# Recognition of an Lsr2 protein by a nanobody

The surface that this nanobody covered on its target, an Lsr2 protein from Streptosporangiales (possibly a single domain), combined an exposed strand edge, helices bearing hydrophobic and basic side chains, and neighboring loops. All structures and outcomes described here came from computation, with no affinity measured.

Target sequence: MANQPLYTLIDGEPVLSHEAVALLIDMPPETVRAEWQRQAAQGEPGMTLPDSWVKRGKRIRKEVAAALGHEPGMKEAVDHLAAKARAS

Starting nanobody: EVQLVESGGGLVQPGGSLRLSCAASGFDFNFFYSIGWVRRAPGKGEELVARIDLETGSTSYADSVKGRFTISADISKNTAYLQMNSLRVEDTAVYYCARYGVRWIGVGDVPNYWGQGTLVTVSS

The predicted pose of the binder on its target:
Amino acid sequence: MANQPLYTLIDGEPVLSHEAVALLIDMPPETVRAEWQRQAAQGEPGMTLPDSWVKRGKRIRKEVAAALGHEPGMKEAVDHLAAKARAS
Amino acid sequence: EVQLVESGGGLVQPGGSLRLSCAASGFDFNFFYSIGWVRRAPGKGEELVARIDLETGSTSYADSVKGRFTISADISKNTAYLQMNSLRVEDTAVYYCARYGVRWIGVGDVPNYWGQGTLVTVSS
Repeated sequence: MANQPLYTLIDGEPVLSHEAVALLIDMPPETVRAEWQRQAAQGEPGMTLPDSWVKRGKRIRKEVAAALGHEPGMKEAVDHLAAKARAS
Repeated sequence: EVQLVESGGGLVQPGGSLRLSCAASGFDFNFFYSIGWVRRAPGKGEELVARIDLETGSTSYADSVKGRFTISADISKNTAYLQMNSLRVEDTAVYYCARYGVRWIGVGDVPNYWGQGTLVTVSS
């Protein structure tokens, strides 16, 4: 039962769930959650994406931009990727 | 290794201007991150002075500096800037460049990397 939003807006800025991050980097949500849990257990402030995940995110953003015909905002990218996943 | 290197600090008279730079290495500016300037004055805690969202260019400022300070970023140079105008004695502090990661539901919005800081002294 998916009652959790992919993101919430705080002052117009998206605050992301693990599922939204997973879409943005094209990875399994459980992998993203496991990494988040690992960092939290070590007391790391300001959760960090591994560099390889950031590189994946740059590639995904480029693909979304090509599909939309413009550079997407983060909210727009999540919405696009979520809709694409539902249609496949 | 991720590094943030601040420069541009120094001694300046009240009413003067300085421009701080924050050069990033070990990572590229990207839409997952934002960059902030945080200052620490003697005997005071940390204050987030300015922040820029690297995706949208959206900026925010502490009330104490609105209208006087301007944050900007040049993604092609992997560098963020803080233009400080109309400086006052109370702006005296060590200024740190900070990187903020992805904004996660249920996680505090705190920086994940800091620079070494650059000292700004405003004195006549």

Residues were numbered sequentially along each chain, without an antibody numbering scheme. In the starting model, the nanobody's CDR3 ran along target V15 and L16, CDR1 faced the helix carrying target V54 to R61, and CDR2 met target G73 and M74. Each mutant was built from and compared with the template, meaning the best design up to that point. All swaps were in the nanobody.

## 1. G26I

G26 in CDR1 only grazed target D51. Replacing it with isoleucine gave a predicted loss, and the mutant could not be placed reliably on the target. So faint a contact did not explain the result; the loop may have needed glycine's backbone freedom.

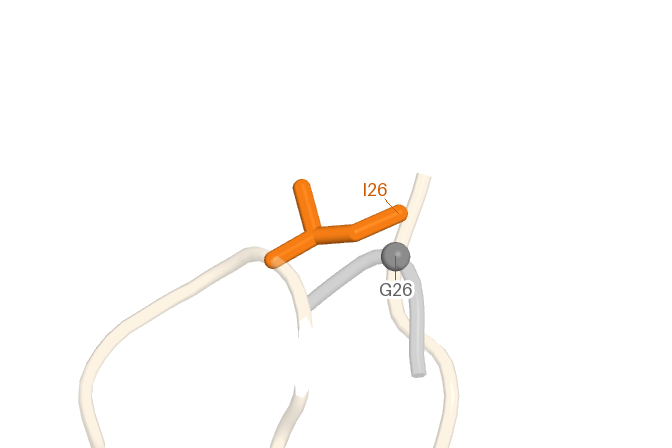
The G26I site, with no target residue near enough to draw; close-ups show the old side chain in gray, the new in orange and target residues in blue. In every panel, a dashed line is a polar contact in that particular model; the description keeps to bonds found in a majority of the models.

## 2. I105D

Aspartate replaced CDR3 residue I105, which lay against target Y7, V15, L16 and S17 and shared a backbone hydrogen bond with L16. The calculation disfavored the swap and found no dependable binding arrangement. A charged group was probably costly to bury against this largely nonpolar stretch.

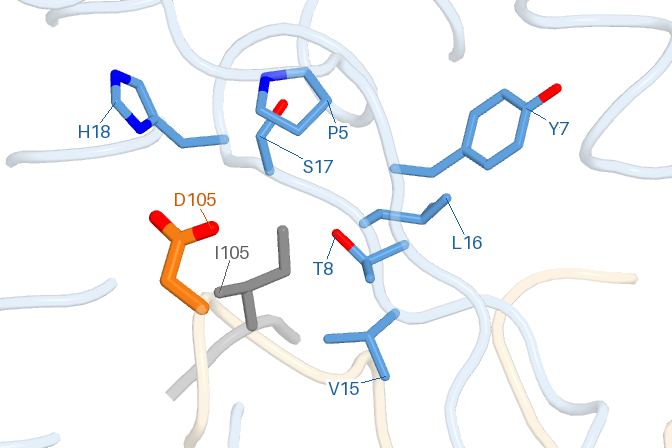
I105D beside target Y7, V15, L16 and S17.

## 3. F32H

F32 in CDR1, nestled among target L24, I25, L49 and G57, became histidine. The mutant underperformed in silico, and its position on the target was uncertain. Histidine kept a flat ring, but one that was smaller and more polar, and likely a poorer partner for aliphatic side chains.

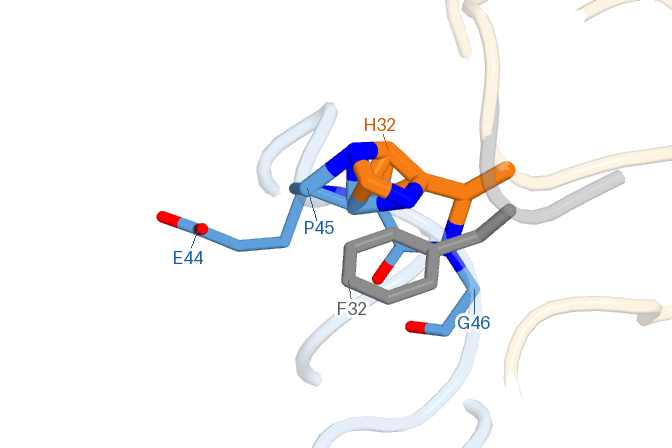
F32H with target E44, P45 and G46, the old binder superimposed on the new pose.

## 4. V110M

Methionine took the place of CDR3 residue V110, which had just brushed target G46. The swap was predicted to be neutral and was not kept. The longer side chain reached target P45, apparently without net benefit.

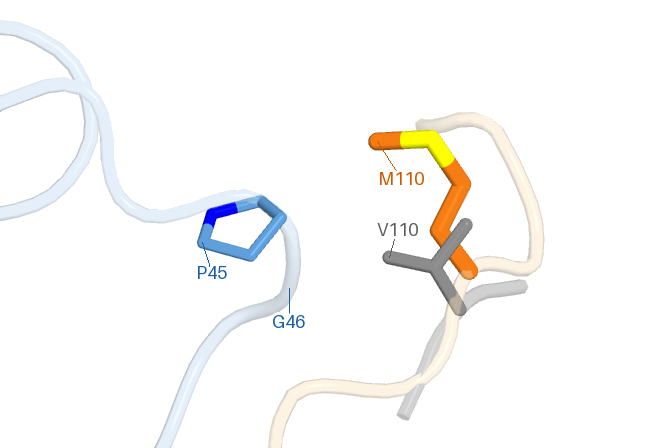
V110M near target P45 and G46.

## 5. W104I

W104 in CDR3 touched target H18, V21, V32, W36 and M47 before it was exchanged for isoleucine. This mutant outperformed the starting design in silico and became the template.

I104 kept only target H18, V21 and M47, but its neighbors adjusted. Binder V102 formed a backbone hydrogen bond with target M47, binder V107 reached target G46, and binder N112 shifted from that glycine to target P45. A more compact hydrophobic residue may have let the whole loop settle better.

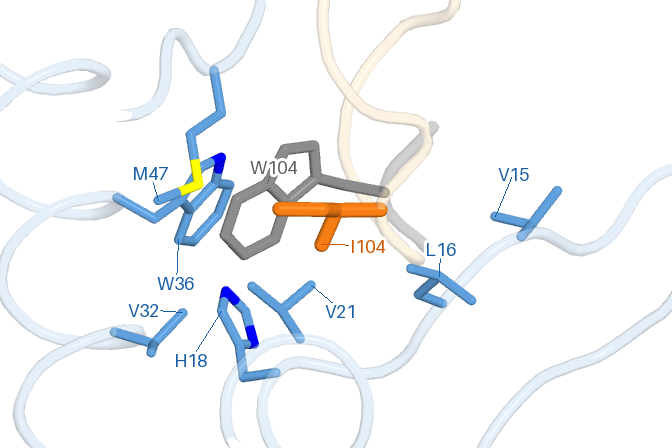
W104I among target H18, V21, V32, W36 and M47.

## 6. R99G

R99, near the base of CDR3, hydrogen-bonded to target T48. Cutting it back to glycine brought a large predicted loss, with no trustworthy model of the complex. Beyond removing the bonding group, the swap may have loosened the support for the entire loop.

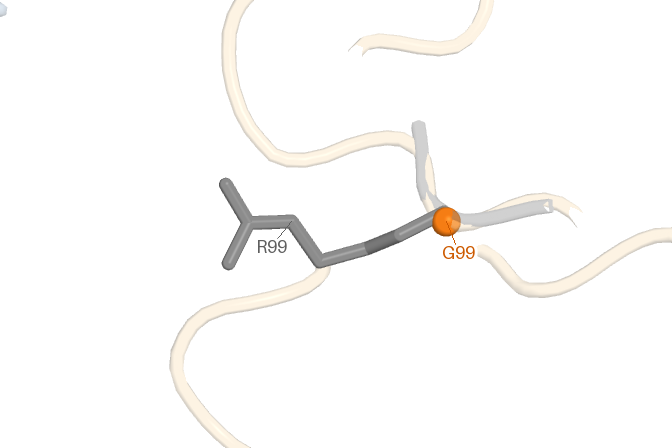
R99G, with the old binder superimposed on the new pose and no target residue near enough to draw.

## 7. N30D

N30 in CDR1 rested against target V54. An aspartate here left the prediction essentially unchanged, and the template kept asparagine. D30 touched target V54 and K58 without a salt bridge, while binder R103 lost contact with target E13. Bringing opposite charges close was evidently not enough for a gain.

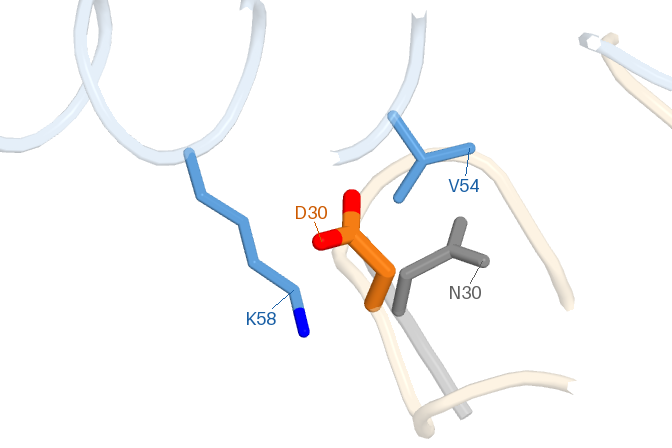
N30D beside target V54 and K58.

## 8. I104D

The template's I104, in contact with target H18, V21 and M47, was changed to aspartate. The swap was predicted to be deleterious. D104 touched only target W36, and the interface rearranged: binder V102 lost its backbone bond to target M47, binder R99 bonded to that backbone instead, and binder D28 approached the like-charged target D51. Together with W104I, this suggested that a smaller residue helped only if it stayed hydrophobic.

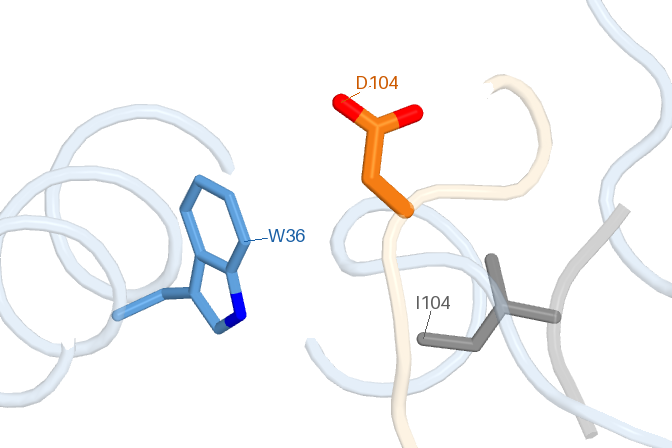
I104D with target W36, the old binder superimposed on the new pose.

## 9. R103T

Threonine replaced CDR3 residue R103, which lay along target E13 and V15 and paired its backbone with target L16. The calculation strongly disfavored this mutant and settled on no reliable placement. Threonine could in principle make the same backbone bond, so its short, branched side chain probably lacked the necessary reach or disturbed the pairing.

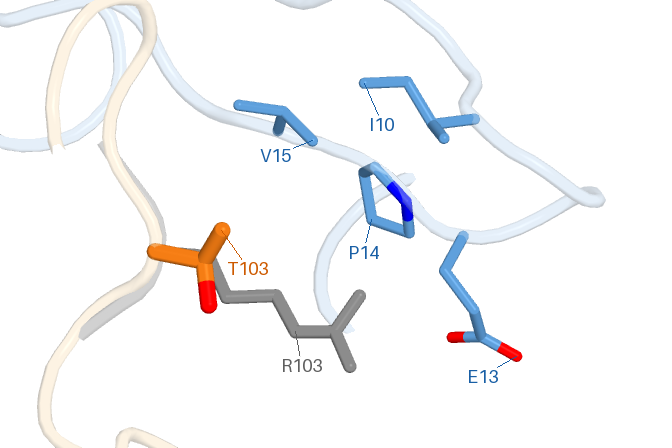
R103T alongside target I10, E13, P14 and V15.

## 10. I105P

Binder I105, still touching target V15, L16 and S17 and backbone-bonded to L16, became proline. The result was a predicted loss. P105 retained only target V15, and binder I104 slid from target H18 and V21 toward W36. Proline's lack of an amide hydrogen and its constrained backbone offered a likely reason for the broken strand pairing.

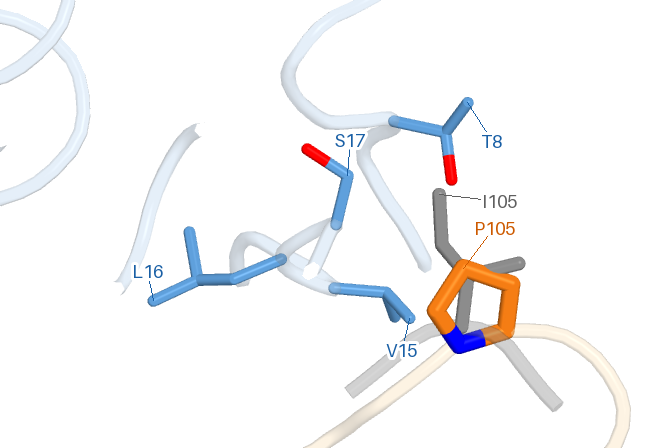
I105P beside target T8, V15, L16 and S17.

## 11. N112D

N112 in CDR3, which leaned on target P45, was swapped for aspartate. The change was predicted to be beneficial and was carried forward.

D112 hydrogen-bonded to target T48, plausibly because a carboxylate accepted the bond more readily than an amide. More distant contacts also moved: binder N30 turned from target V54 to K58, binder F32 traded target L24 for V54, and binder V102 reached target M74. The new bond may therefore have been only part of the benefit.

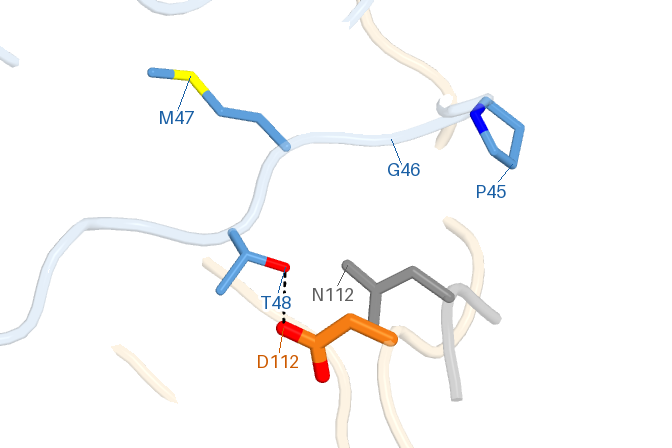
N112D against the target loop from P45 to T48.

## 12. G108P

Proline was introduced at CDR3 residue G108, whose backbone hydrogen-bonded to that of target P45. The calculation favored this mutant, making it the template. P108 gave up the bond but fitted against target W36 and P45, and binder S58 gained a hydrogen bond to target E13. Contact between rings, perhaps aided by a stiffer loop, seemed to outweigh the lost bond.

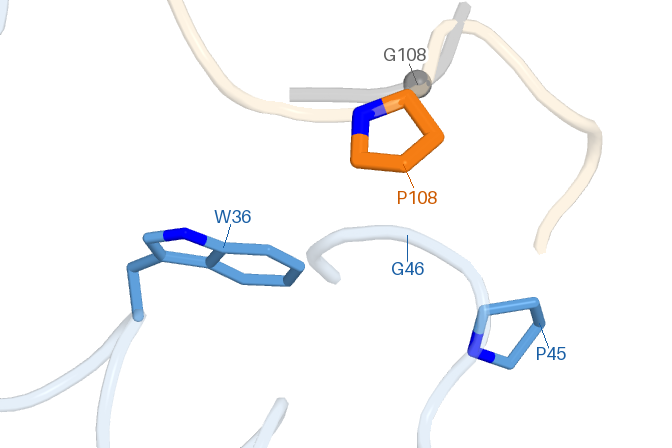
G108P near target W36, P45 and G46.

## 13. D28L

D28 in CDR1 formed a salt bridge with target K58. With leucine in its place, the mutant underperformed in silico. L28 found no lasting partner on the target, suggesting that this position had contributed through charge, for which nonpolar bulk was no substitute.

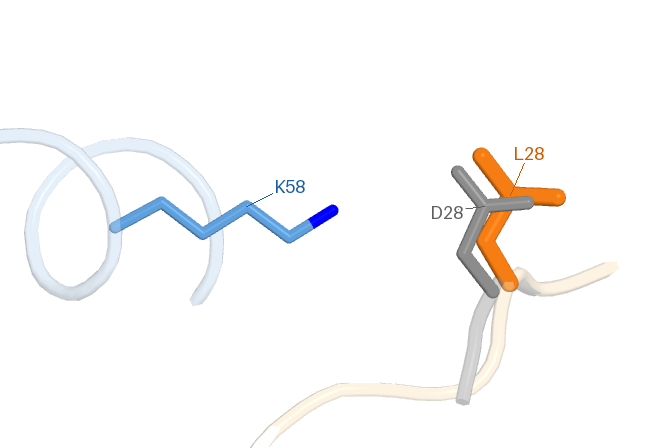
D28L with target K58.

## 14. G106I

G106 in CDR3, in only glancing contact with target W36, became isoleucine. A large predicted loss followed, and the binding arrangement was no longer well defined. The original contact offered little explanation, but a branched side chain may have crowded the interface or prevented a turn that glycine allowed.

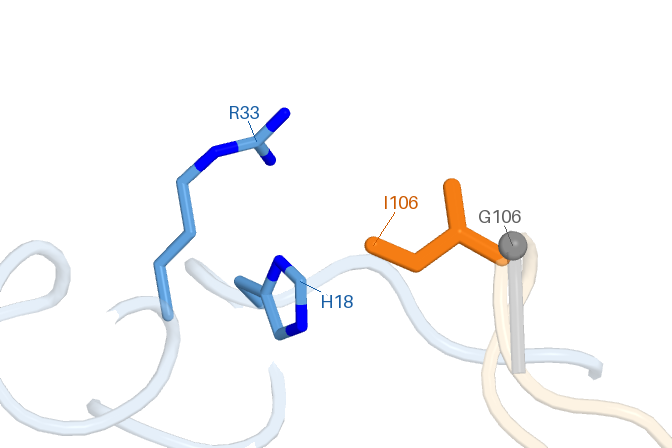
G106I near target H18 and R33.

## 15. F32Y

Binder F32 now touched target L49, V54 and G57, and a swap to tyrosine added a hydroxyl to its ring. This was predicted to be deleterious. Y32 kept target G57 and met L24 but left L49 and V54. As with histidine, a polar group seemed poorly suited to this hydrophobic patch.

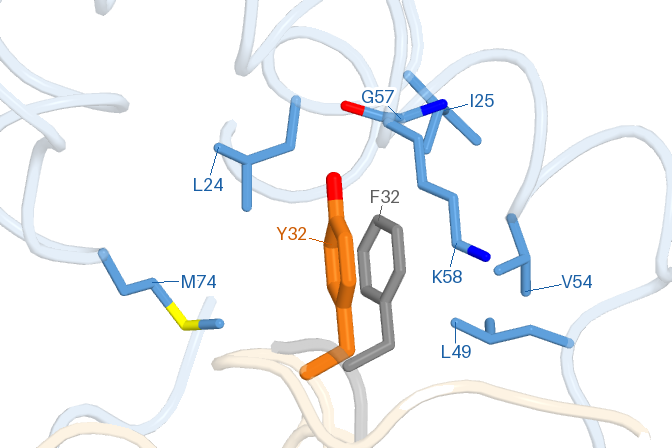
F32Y among target L24, I25, L49, V54 and G57.

## 16. E55D

E55 in CDR2 lay against target G73 and M74 and hydrogen-bonded to the M74 backbone. Shortening it to aspartate produced a predicted gain, and the swap joined the template. D55 made the same contacts, so these did not explain the difference. The shorter side chain may have held the bond at a lower cost in flexibility.

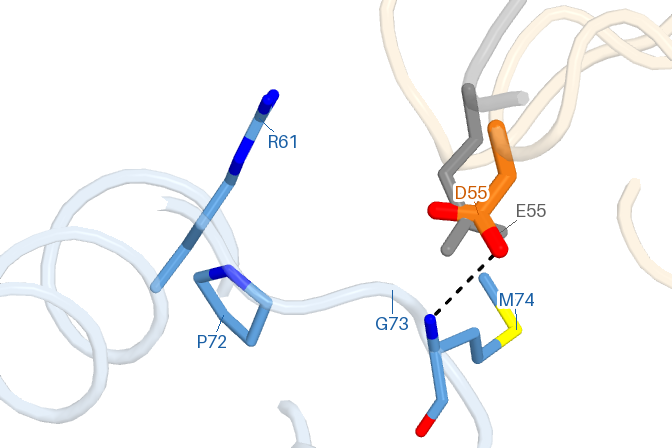
E55D beside target R61, P72, G73 and M74.

## 17. F31W

Tryptophan replaced CDR1 residue F31, which sat against target G57 and R61. The mutant performed about as well as the template in silico and was not retained. W31 spread across target L24, R61, P72, G73, M74 and A77, while binder N30 lost target K58. The cost of accommodating the larger ring may have offset its wider coverage.

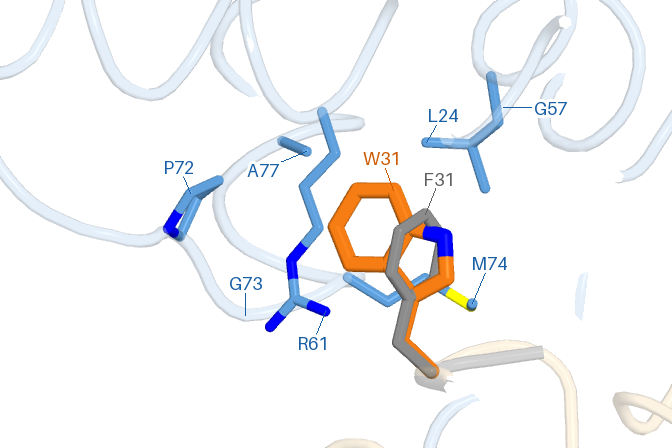
F31W amid target L24, G57, R61, P72, M74 and A77.

## 18. F32Y on the D55 template

Tyrosine was again substituted for binder F32, still in contact with target L49, V54 and G57. The calculation disfavored it on this template too. Y32 held target L49 and G57 this time but again lost V54, and binder N30 parted from target K58. The repetition supported the inference that the hydroxyl fitted poorly.

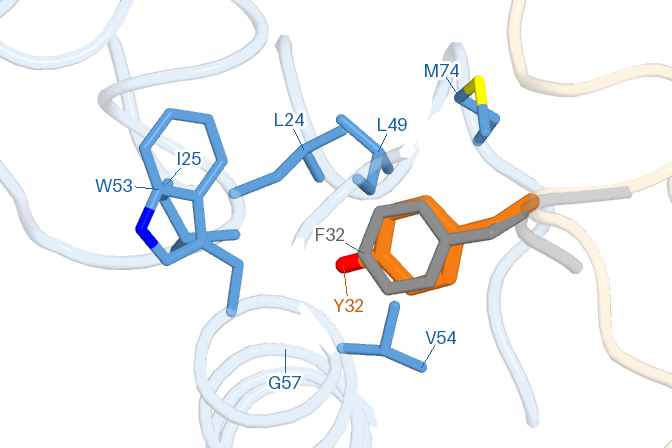
F32Y among target L49, W53, V54 and G57.

## 19. D53S

D53 in CDR2, close to the like-charged target E13, was changed to serine. The swap was predicted to be neutral, leaving the template as it stood. Binder S53 and T56 both hydrogen-bonded to target E13, but binder D55 now lay near that glutamate and lost target G73. The repulsion may simply have moved to another residue.

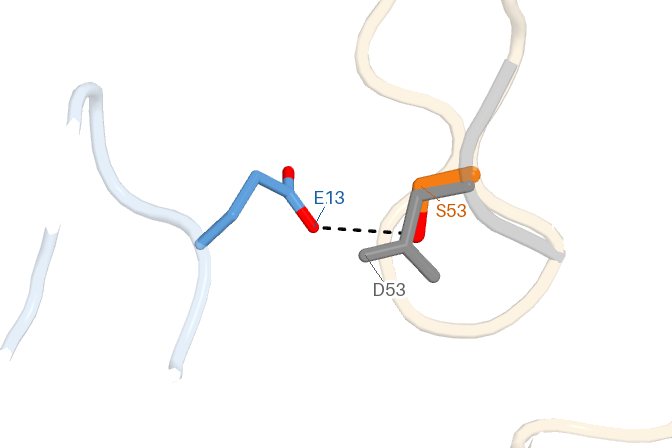
D53S with target E13.

## The resulting design and the target's preferences

The best design carried W104I, N112D, G108P and E55D. It outperformed the starting nanobody by a wide margin in silico, and its interface was predicted with confidence.

Final nanobody: EVQLVESGGGLVQPGGSLRLSCAASGFDFNFFYSIGWVRRAPGKGEELVARIDLDTGSTSYADSVKGRFTISADISKNTAYLQMNSLRVEDTAVYYCARYGVRIIGVPDVPDYWGQGTLVTVSS

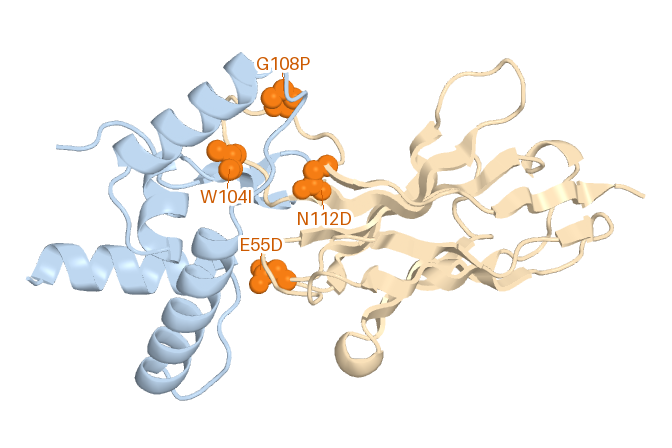
The whole final complex, with the target in pale blue, the binder in pale orange and side chains that differ from the start as orange spheres.

The predictions favored a CDR3 that paired its backbone with target L16 through binder R103 and I105, with a long side chain at 103 and a hydrophobic one at 105. Between them, compact, nonpolar isoleucine suited the patch around target V21 better than tryptophan or aspartate. The loop also did best with arginine at 99, proline at 108 against target W36 and P45, and aspartate at 112 bonded to target T48.

In the other loops, the calculation preferred phenylalanine at binder position 32, an acid at 28 opposite target K58, and the shorter acid at 55 beside the backbone of target M74. The swaps tried at binder positions 30, 31, 53 and 110 were tolerated, but their added contacts brought no predicted gain.

The changes to avoid, according to the predictions, were polar rings at binder position 32, aspartate at 104 or 105, proline at the strand-pairing position 105, and removal of the charged side chains at 28, 99 or 103. Bulky replacements for binder G26 and G106 were also disfavored, although those glycines had made almost no contact with the target.